User: How does a nanobody grip a patch where greasy side chains lie among charges of both signs? Covering the first risks burying the second without partners. My target is the bacterial Fe-S metabolism protein SufE.

Target sequence: METVNERIDQIVEEFVDLDGREKLELLLDFANRLPPLSADYLAKKENEDRRVHECQTSVFLWPEITDGSMQLVAEVAEEAPTVKGFVAILSEAVASRPQTEAQELPDDLLEKMGLADVLGMLRSRGLRAIVSRVRRELIDAE

Starting nanobody: EVQLVESGGGLVQAGGSLRLSCVASGIDIEESFLAWYRQPPGNERDWVATIWRDKIKYADSVKGRFTVSRDNAKNTLYLQMNSLEPEDTATYYCWDDFRDIWGQGTLVTVSS

The predicted pose of the binder on its target:
Amino acid sequence: METVNERIDQIVEEFVDLDGREKLELLLDFANRLPPLSADYLAKKENEDRRVHECQTSVFLWPEITDGSMQLVAEVAEEAPTVKGFVAILSEAVASRPQTEAQELPDDLLEKMGLADVLGMLRSRGLRAIVSRVRRELIDAE
Amino acid sequence: EVQLVESGGGLVQAGGSLRLSCVASGIDIEESFLAWYRQPPGNERDWVATIWRDKIKYADSVKGRFTVSRDNAKNTLYLQMNSLEPEDTATYYCWDDFRDIWGQGTLVTVSS
């Protein structure tokens, strides 16, 4: 089973040699991997304040620990595939890994992938905020 | 500097047509994920349509009546609006997903 670090390294390797257009295409392909919310999470969405208020884009995050294992459930507006793709990457990176690996999510993931140079400054700030929030909540979860 | 500038809004009677334009500078619209949104008076912005490469998606409320197109030589995104209804009254915005940049908007008023 690959650690969070190993998964992050593989994702970075997929992006690093791509040009800007190719990076954006790959990011948008990841958007297709984020599953829709289940009925349980649709109900939670209506009853819990899980919106990421730091983002103009509609983003809802449930970074959770189940039996010591991490998961990131999320909903991102279909119309914002850059954010959706990045959230999908985070979700796959942490899926089913021990909570202790939450620290392995780097704060500078966007930069490591080379996305900061191809996205605008406002978009980049939002994505960095999402990484930081997911990392902190997974570390702090009980 | 990236800018998006909408134009073409105005007053039109129900059943009429308008074509909105969004002129971009600082980006290449052919290489960008772009969208049209609208904000009815006193309401939140609603998604209208997106375009990426040759893929276009529309909100259910506008399917069959609105058409998105691009003119790459003019770096301009268009929204052709037909069979307009009073419920289409709104300020219309274009948006660039990669930069999270909005235009200033253009007002469309559809009278009964």

Reply: It has to match both kinds of chemistry at once. On SufE, helical R21, L24, E25 and L28 lie beside a stretch from E79 to T82 and another from L119 to R123. Numbering runs sequentially along each chain, without an antibody scheme. The structures and binding effects here are all computed, not measured, and may be mistaken. Each design is compared with the reference, the best so far, initially your starting nanobody.

User: What does F33H+T50D do, in CDR1 and CDR2?

Reply: The modelled interaction gets weaker. H33 keeps the phenylalanine's contact with target P81, but binder D97 loses its packing against target A80, P81 and T82. Position 50 only grazes target E79 either way, though an acid there may be repelled. The edits' separate effects are unknown, and neither is kept.

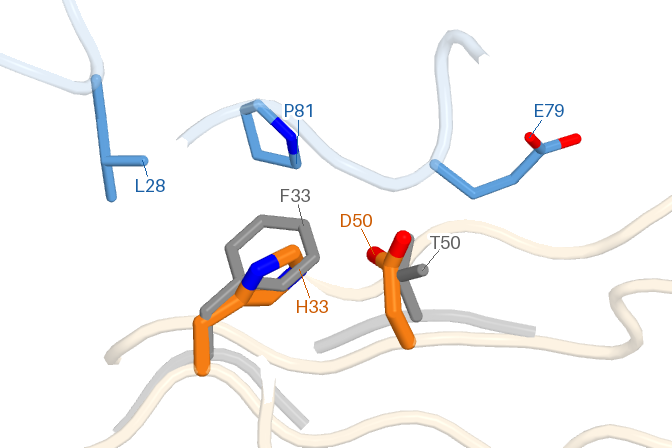
F33H+T50D near target L28, E79 and P81, with old side chains gray, new ones orange and target residues blue. Each close-up shows one of several predicted models, with close polar atoms joined by dashes; only those that persist from model to model count as bonds in the text.

User: And F33L+R53F?

Reply: This pair is predicted to be deleterious. L33 trades target P81 for L28, while F53 still touches target R21 but gives up the arginine's salt bridge to E25. Binder W52 gains contacts along that helix, yet E31 loses its salt bridge and D97 some packing. The starting nanobody remains the reference.

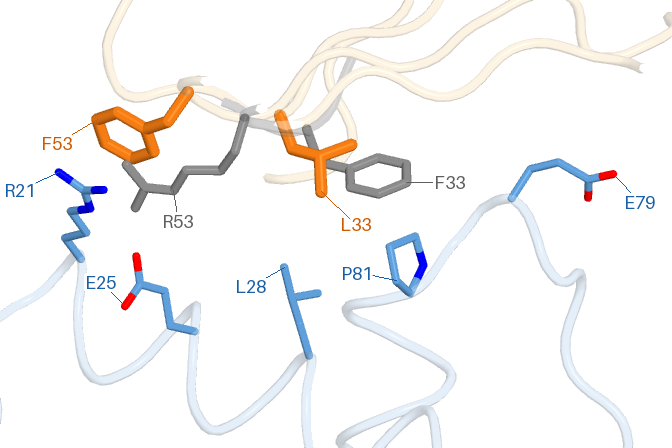
F33L+R53F beside target R21, E25, L28 and P81.

User: What about E31I+D97N, in CDR1 and CDR3?

Reply: The modelled interaction gets much weaker, with no reliable pose. Binder E31 pairs with target R21, while D97 pairs with R123 and hydrogen-bonds to T82. Neither replacement is charged, so losing those salt bridges is a plausible cause. Both edits are dropped.

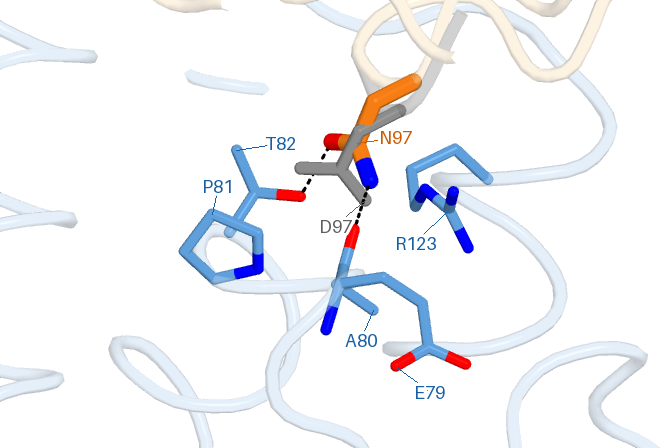
D97N near target A80, P81, T82 and R123.

User: How does D97E+R99Q fare, both in CDR3?

Reply: It is predicted to be beneficial and becomes the reference. The longer E97 preserves the aspartate's hydrogen bonds to target T82 and salt bridge to R123, and binder F98 now reaches T82. Where R99 rested against target G120, Q99 only brushes G120, L122 and R123. Removing a positive charge near R123 may help, but neither edit is isolated.

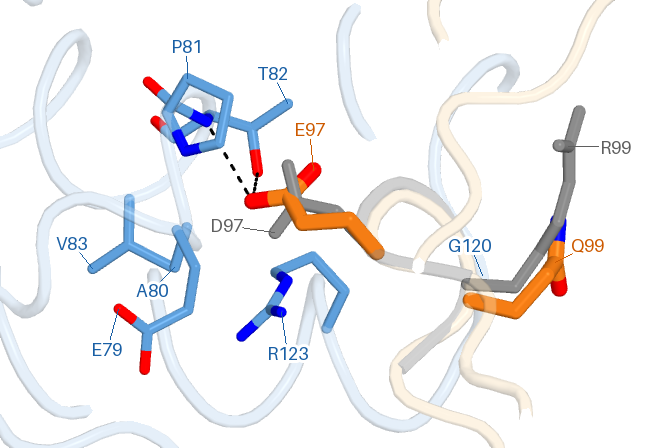
D97E+R99Q with target T82, G120 and R123.

User: Next, Q99Y+I101V in the same loop?

Reply: The modelled interaction weakens, so the reference stands. Y99 settles against target G120, while the shorter V101 loses the isoleucine's faint contact with L122. These small changes do not clearly explain the result.

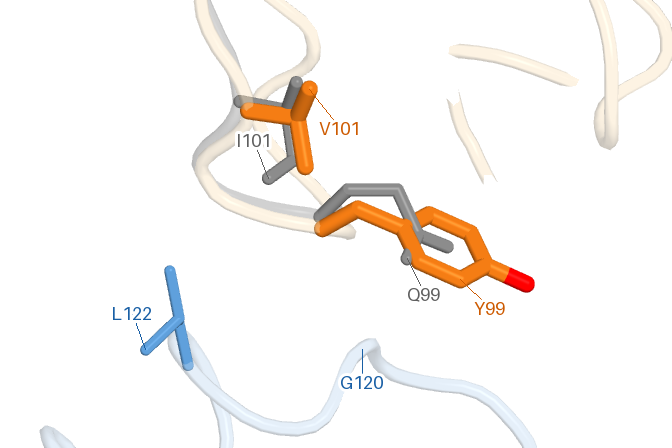
Q99Y+I101V beside target G120 and L122.

User: What happens with E31W+F33R in CDR1?

Reply: The pair is predicted to be strongly deleterious and is discarded. W31 lies against target R21, which E31 only skims in this reference. R33 keeps target P81 and hydrogen-bonds to the E79 backbone, but loses the phenylalanine's contact with L28. Binder E97 also loses its salt bridge to target R123, so the new contacts may come at the expense of more useful ones.

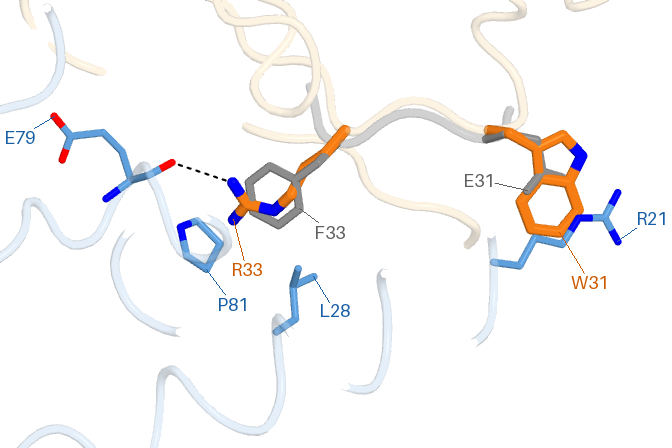
E31W+F33R near target R21, L28, E79 and P81.

User: And F33K+E97D?

Reply: The modelled interaction becomes far weaker, and no dependable pose emerges. Lysine puts a charge where a ring meets nonpolar target L28 and P81. Since D97 works in the starting design, K33 is the likelier culprit. The reference is unchanged.

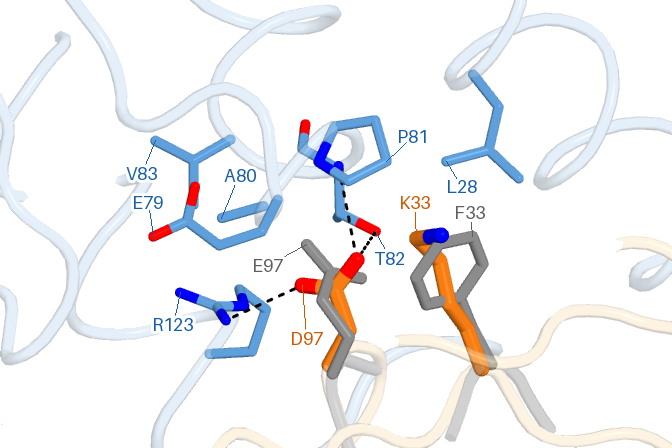
F33K+E97D with target L28, P81, T82 and R123.

User: What of F33Y+F98R?

Reply: Together they are predicted to be deleterious, and are not kept. Y33 touches target P81 but not L28. R98 retains target L24 and the backbone hydrogen bond to G120, exchanging T82 for V118 and L119. Binder E97 loses its salt bridge to target R123. A positive charge may suit this greasy spot poorly, though the pair cannot establish that.

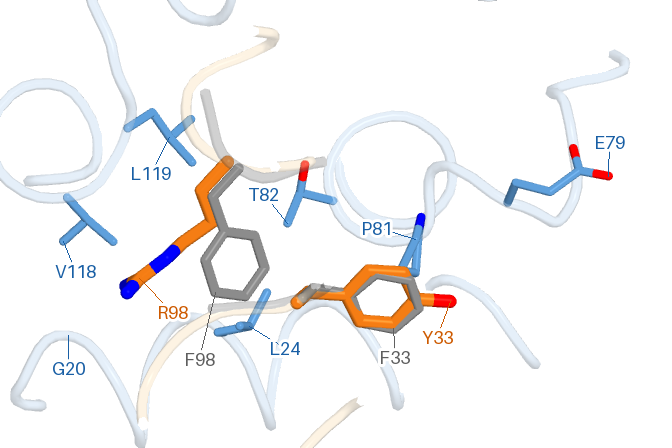
F33Y+F98R among target L24, P81, T82, V118 and L119.

User: What does E31D do alone?

Reply: It is predicted to be neutral. D31 forms a salt bridge with target R21, where E31 makes only glancing contact. An exposed ion pair may gain little over contact with water. The reference keeps E31.

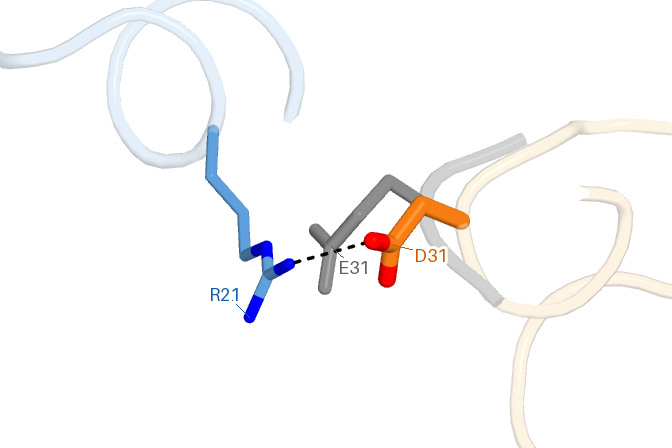
E31D beside target R21.

User: How about F33Y+W52Y?

Reply: The modelled interaction gets stronger, making this the reference. Y33 covers target L28 and P81 as phenylalanine does. In CDR2, Y52 keeps the tryptophan's contact with L28 and adds packing and a hydrogen bond with target E25. Tyrosine plausibly suits this boundary, offering a ring to the leucine and a hydroxyl to the acid, but the credit belongs to the pair.

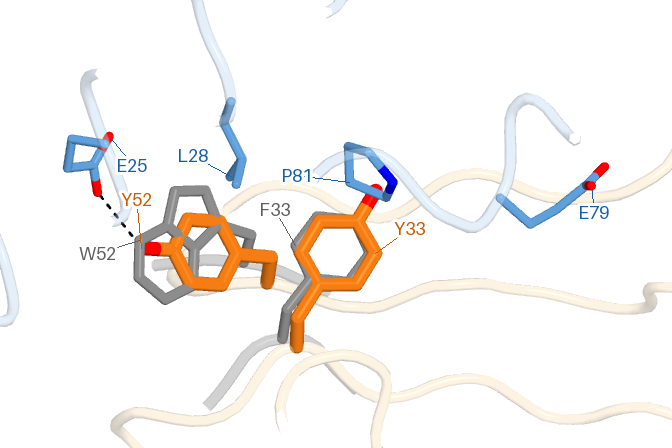
F33Y+W52Y with target E25, L28 and P81.

User: What about F98W in CDR3?

Reply: The prediction is strongly deleterious, so F98 stays. W98 keeps target L24 and the backbone hydrogen bond to G120 but loses T82. That modest change hardly accounts for the drop; the larger indole may simply fit the space badly.

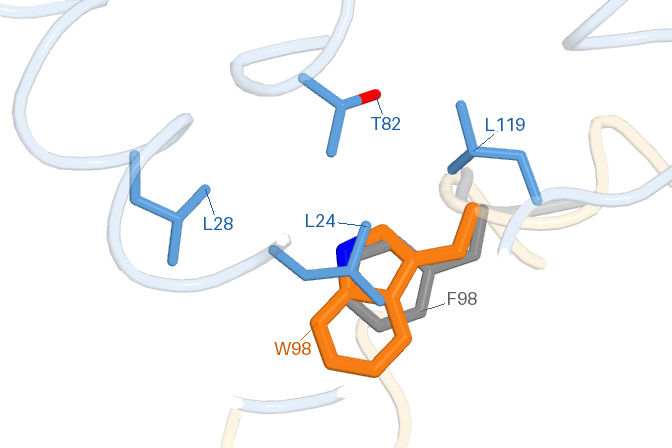
F98W among target L24, L28, T82 and L119.

User: And Y33F+D100L?

Reply: The modelled interaction weakens sharply, leaving no trustworthy pose. Binder D100 in CDR3 lies against target L122 and forms a salt bridge with R123, which leucine cannot do. Earlier references tolerate F33, so suspicion falls mainly on D100L. Neither edit goes forward.

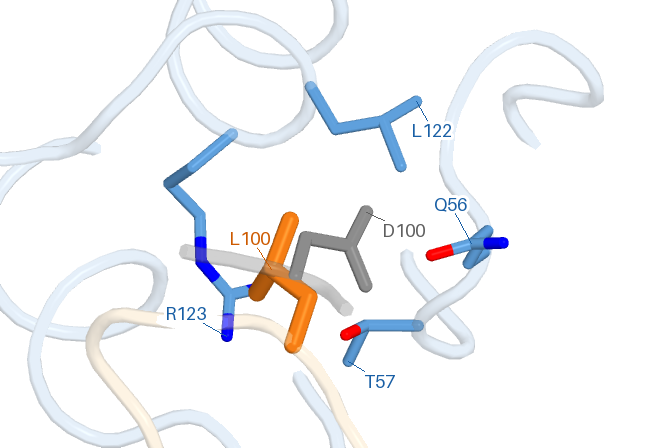
D100L near target Q56, T57, L122 and R123.

User: What comes of Y33V+F98D?

Reply: This design is predicted to be highly deleterious, has no convincing pose and is set aside. Valine may be too short to span target L28 and P81, and aspartate puts a charge where F98 meets target L24 and T82. Either could be costly.

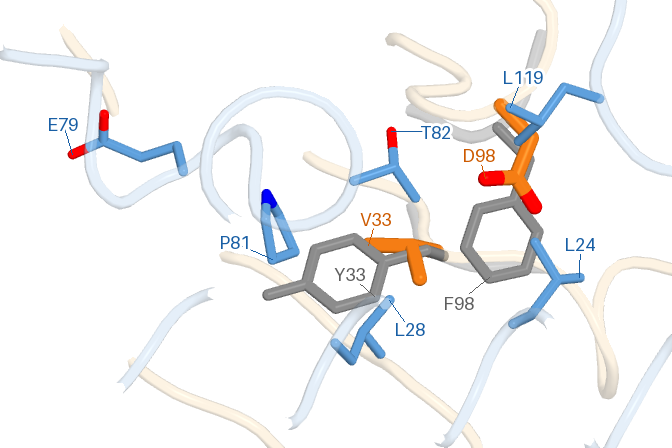
Y33V+F98D, laid onto the earlier design's pose, near target L24, L28, P81 and T82.

User: And E31K+I101P?

Reply: A much weaker modelled interaction results, without a credible pose, and the reference holds. E31 pairs with target R21 in this reference, and lysine would probably repel it. Proline removes the isoleucine that rests against target L122 and could also distort CDR3.

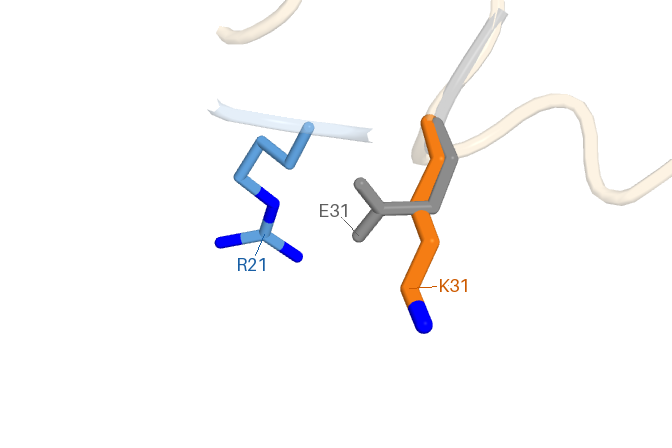
E31K, laid onto the earlier design's pose, beside target R21.

User: What does E97R+D100K do?

Reply: It is predicted to be deleterious and is not adopted. Both acids that pair with target R123 become positive, and the nanobody takes a different pose. R97 now contacts target F30 and forms salt bridges with E14 and E92, while K100 grazes E92. The reversed charges seem to favor an acidic surface over the original site.

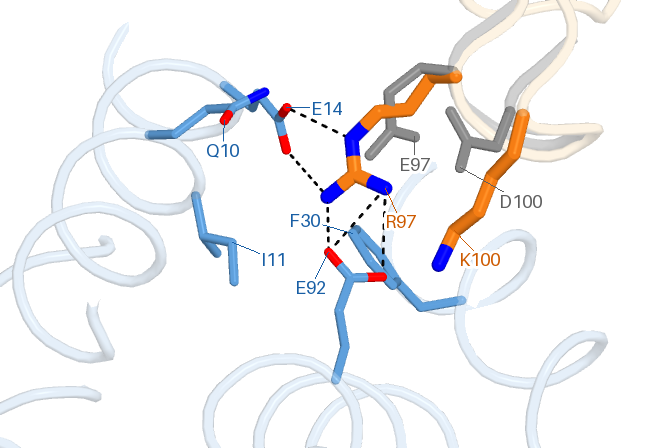
E97R+D100K near target E14, F30 and E92, with the old binder laid onto the new pose.

User: What about E97D by itself?

Reply: The modelled interaction is essentially unchanged, so E97 stays. D97 makes the same bonds to target T82 and R123, and binder F98 gains contact with target L28 and L119. Either acid seems to serve. That suggests R99Q contributes to the earlier gain from D97E+R99Q, although the background differs.

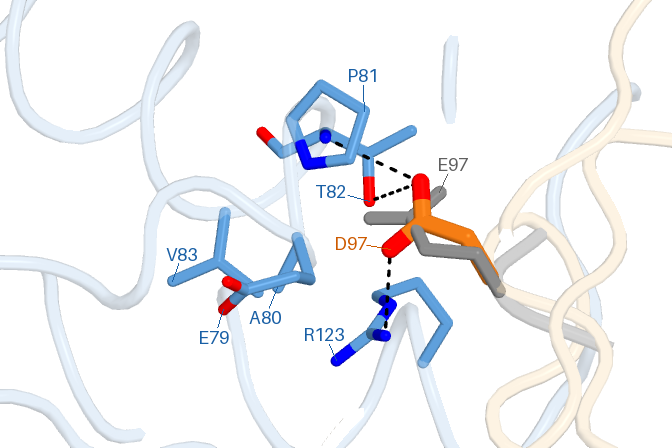
E97D with target A80, P81, T82 and R123.

User: How does E31D+F98L do?

Reply: The modelled interaction gets far weaker, and both edits are dropped. D31 loses the salt bridge to target R21 and merely brushes L24. L98 keeps target L24 and the G120 backbone bond but swaps T82 for L119. E31D alone is neutral in an earlier reference, which points tentatively to the missing ring at 98.

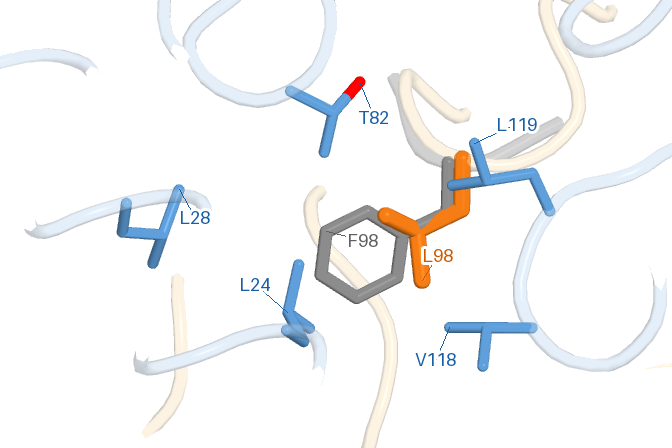
F98L among target L24, L28, T82, V118 and L119.

User: And R53W in CDR2?

Reply: This edit is predicted to be beneficial and is kept. R53 has a salt bridge to target E25 but sits near the like charge of R21. W53 instead spreads over R21, L24, E25 and L28, so broader packing and less repulsion probably outweigh the lost bridge. Binder F98 gains target L119, and D100 takes over hydrogen bonding to target Q56 from framework W102.

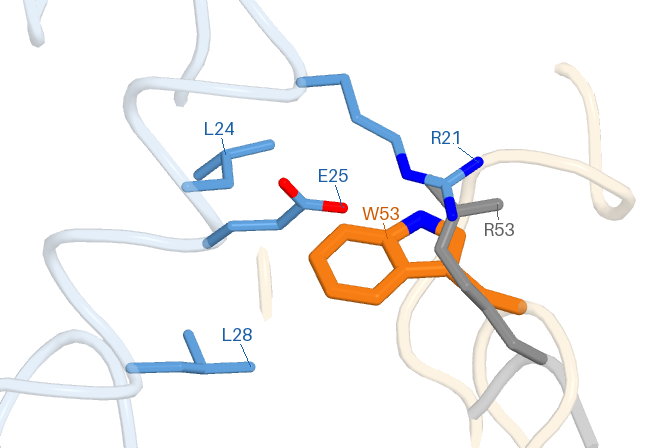
R53W against target R21, L24, E25 and L28.

User: Which design is best overall, and what does this target want?

Reply: The best carries F33Y+W52Y+R53W+D97E+R99Q. Its modelled interaction is far stronger than the starting nanobody's, and its interface is predicted with confidence.

Final sequence: EVQLVESGGGLVQAGGSLRLSCVASGIDIEESYLAWYRQPPGNERDWVATIYWDKIKYADSVKGRFTVSRDNAKNTLYLQMNSLEPEDTATYYCWDEFQDIWGQGTLVTVSS

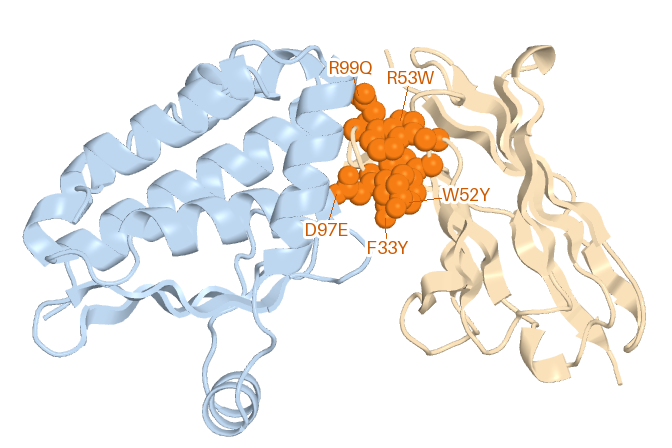
The final complex, with the target pale blue, the binder pale orange and side chains that differ from the start as orange spheres.

The predictions favor acids at binder positions 97 and 100, both facing target R123, with aspartate or glutamate at 97 also hydrogen-bonding to T82. They favor phenylalanine at 98, fitted among target L24, T82 and L119 with its backbone bonded to G120.

They also favor aromatic cover for the target's helix: tryptophan at 53 across R21 to L28, tyrosine at 52 against L28, and tyrosine or phenylalanine at 33 between L28 and P81. An acid at 31 complements target R21, though that bridge may add little. Framework Y37 and W47 and CDR3 W95 meet target E79, and binder I101 meets L122.

The predictions disfavor tryptophan at 98. On the less certain evidence of paired edits, they also disfavor removing or reversing the acids, putting a charge at 33 or 98, and replacing either of those rings with a smaller side chain.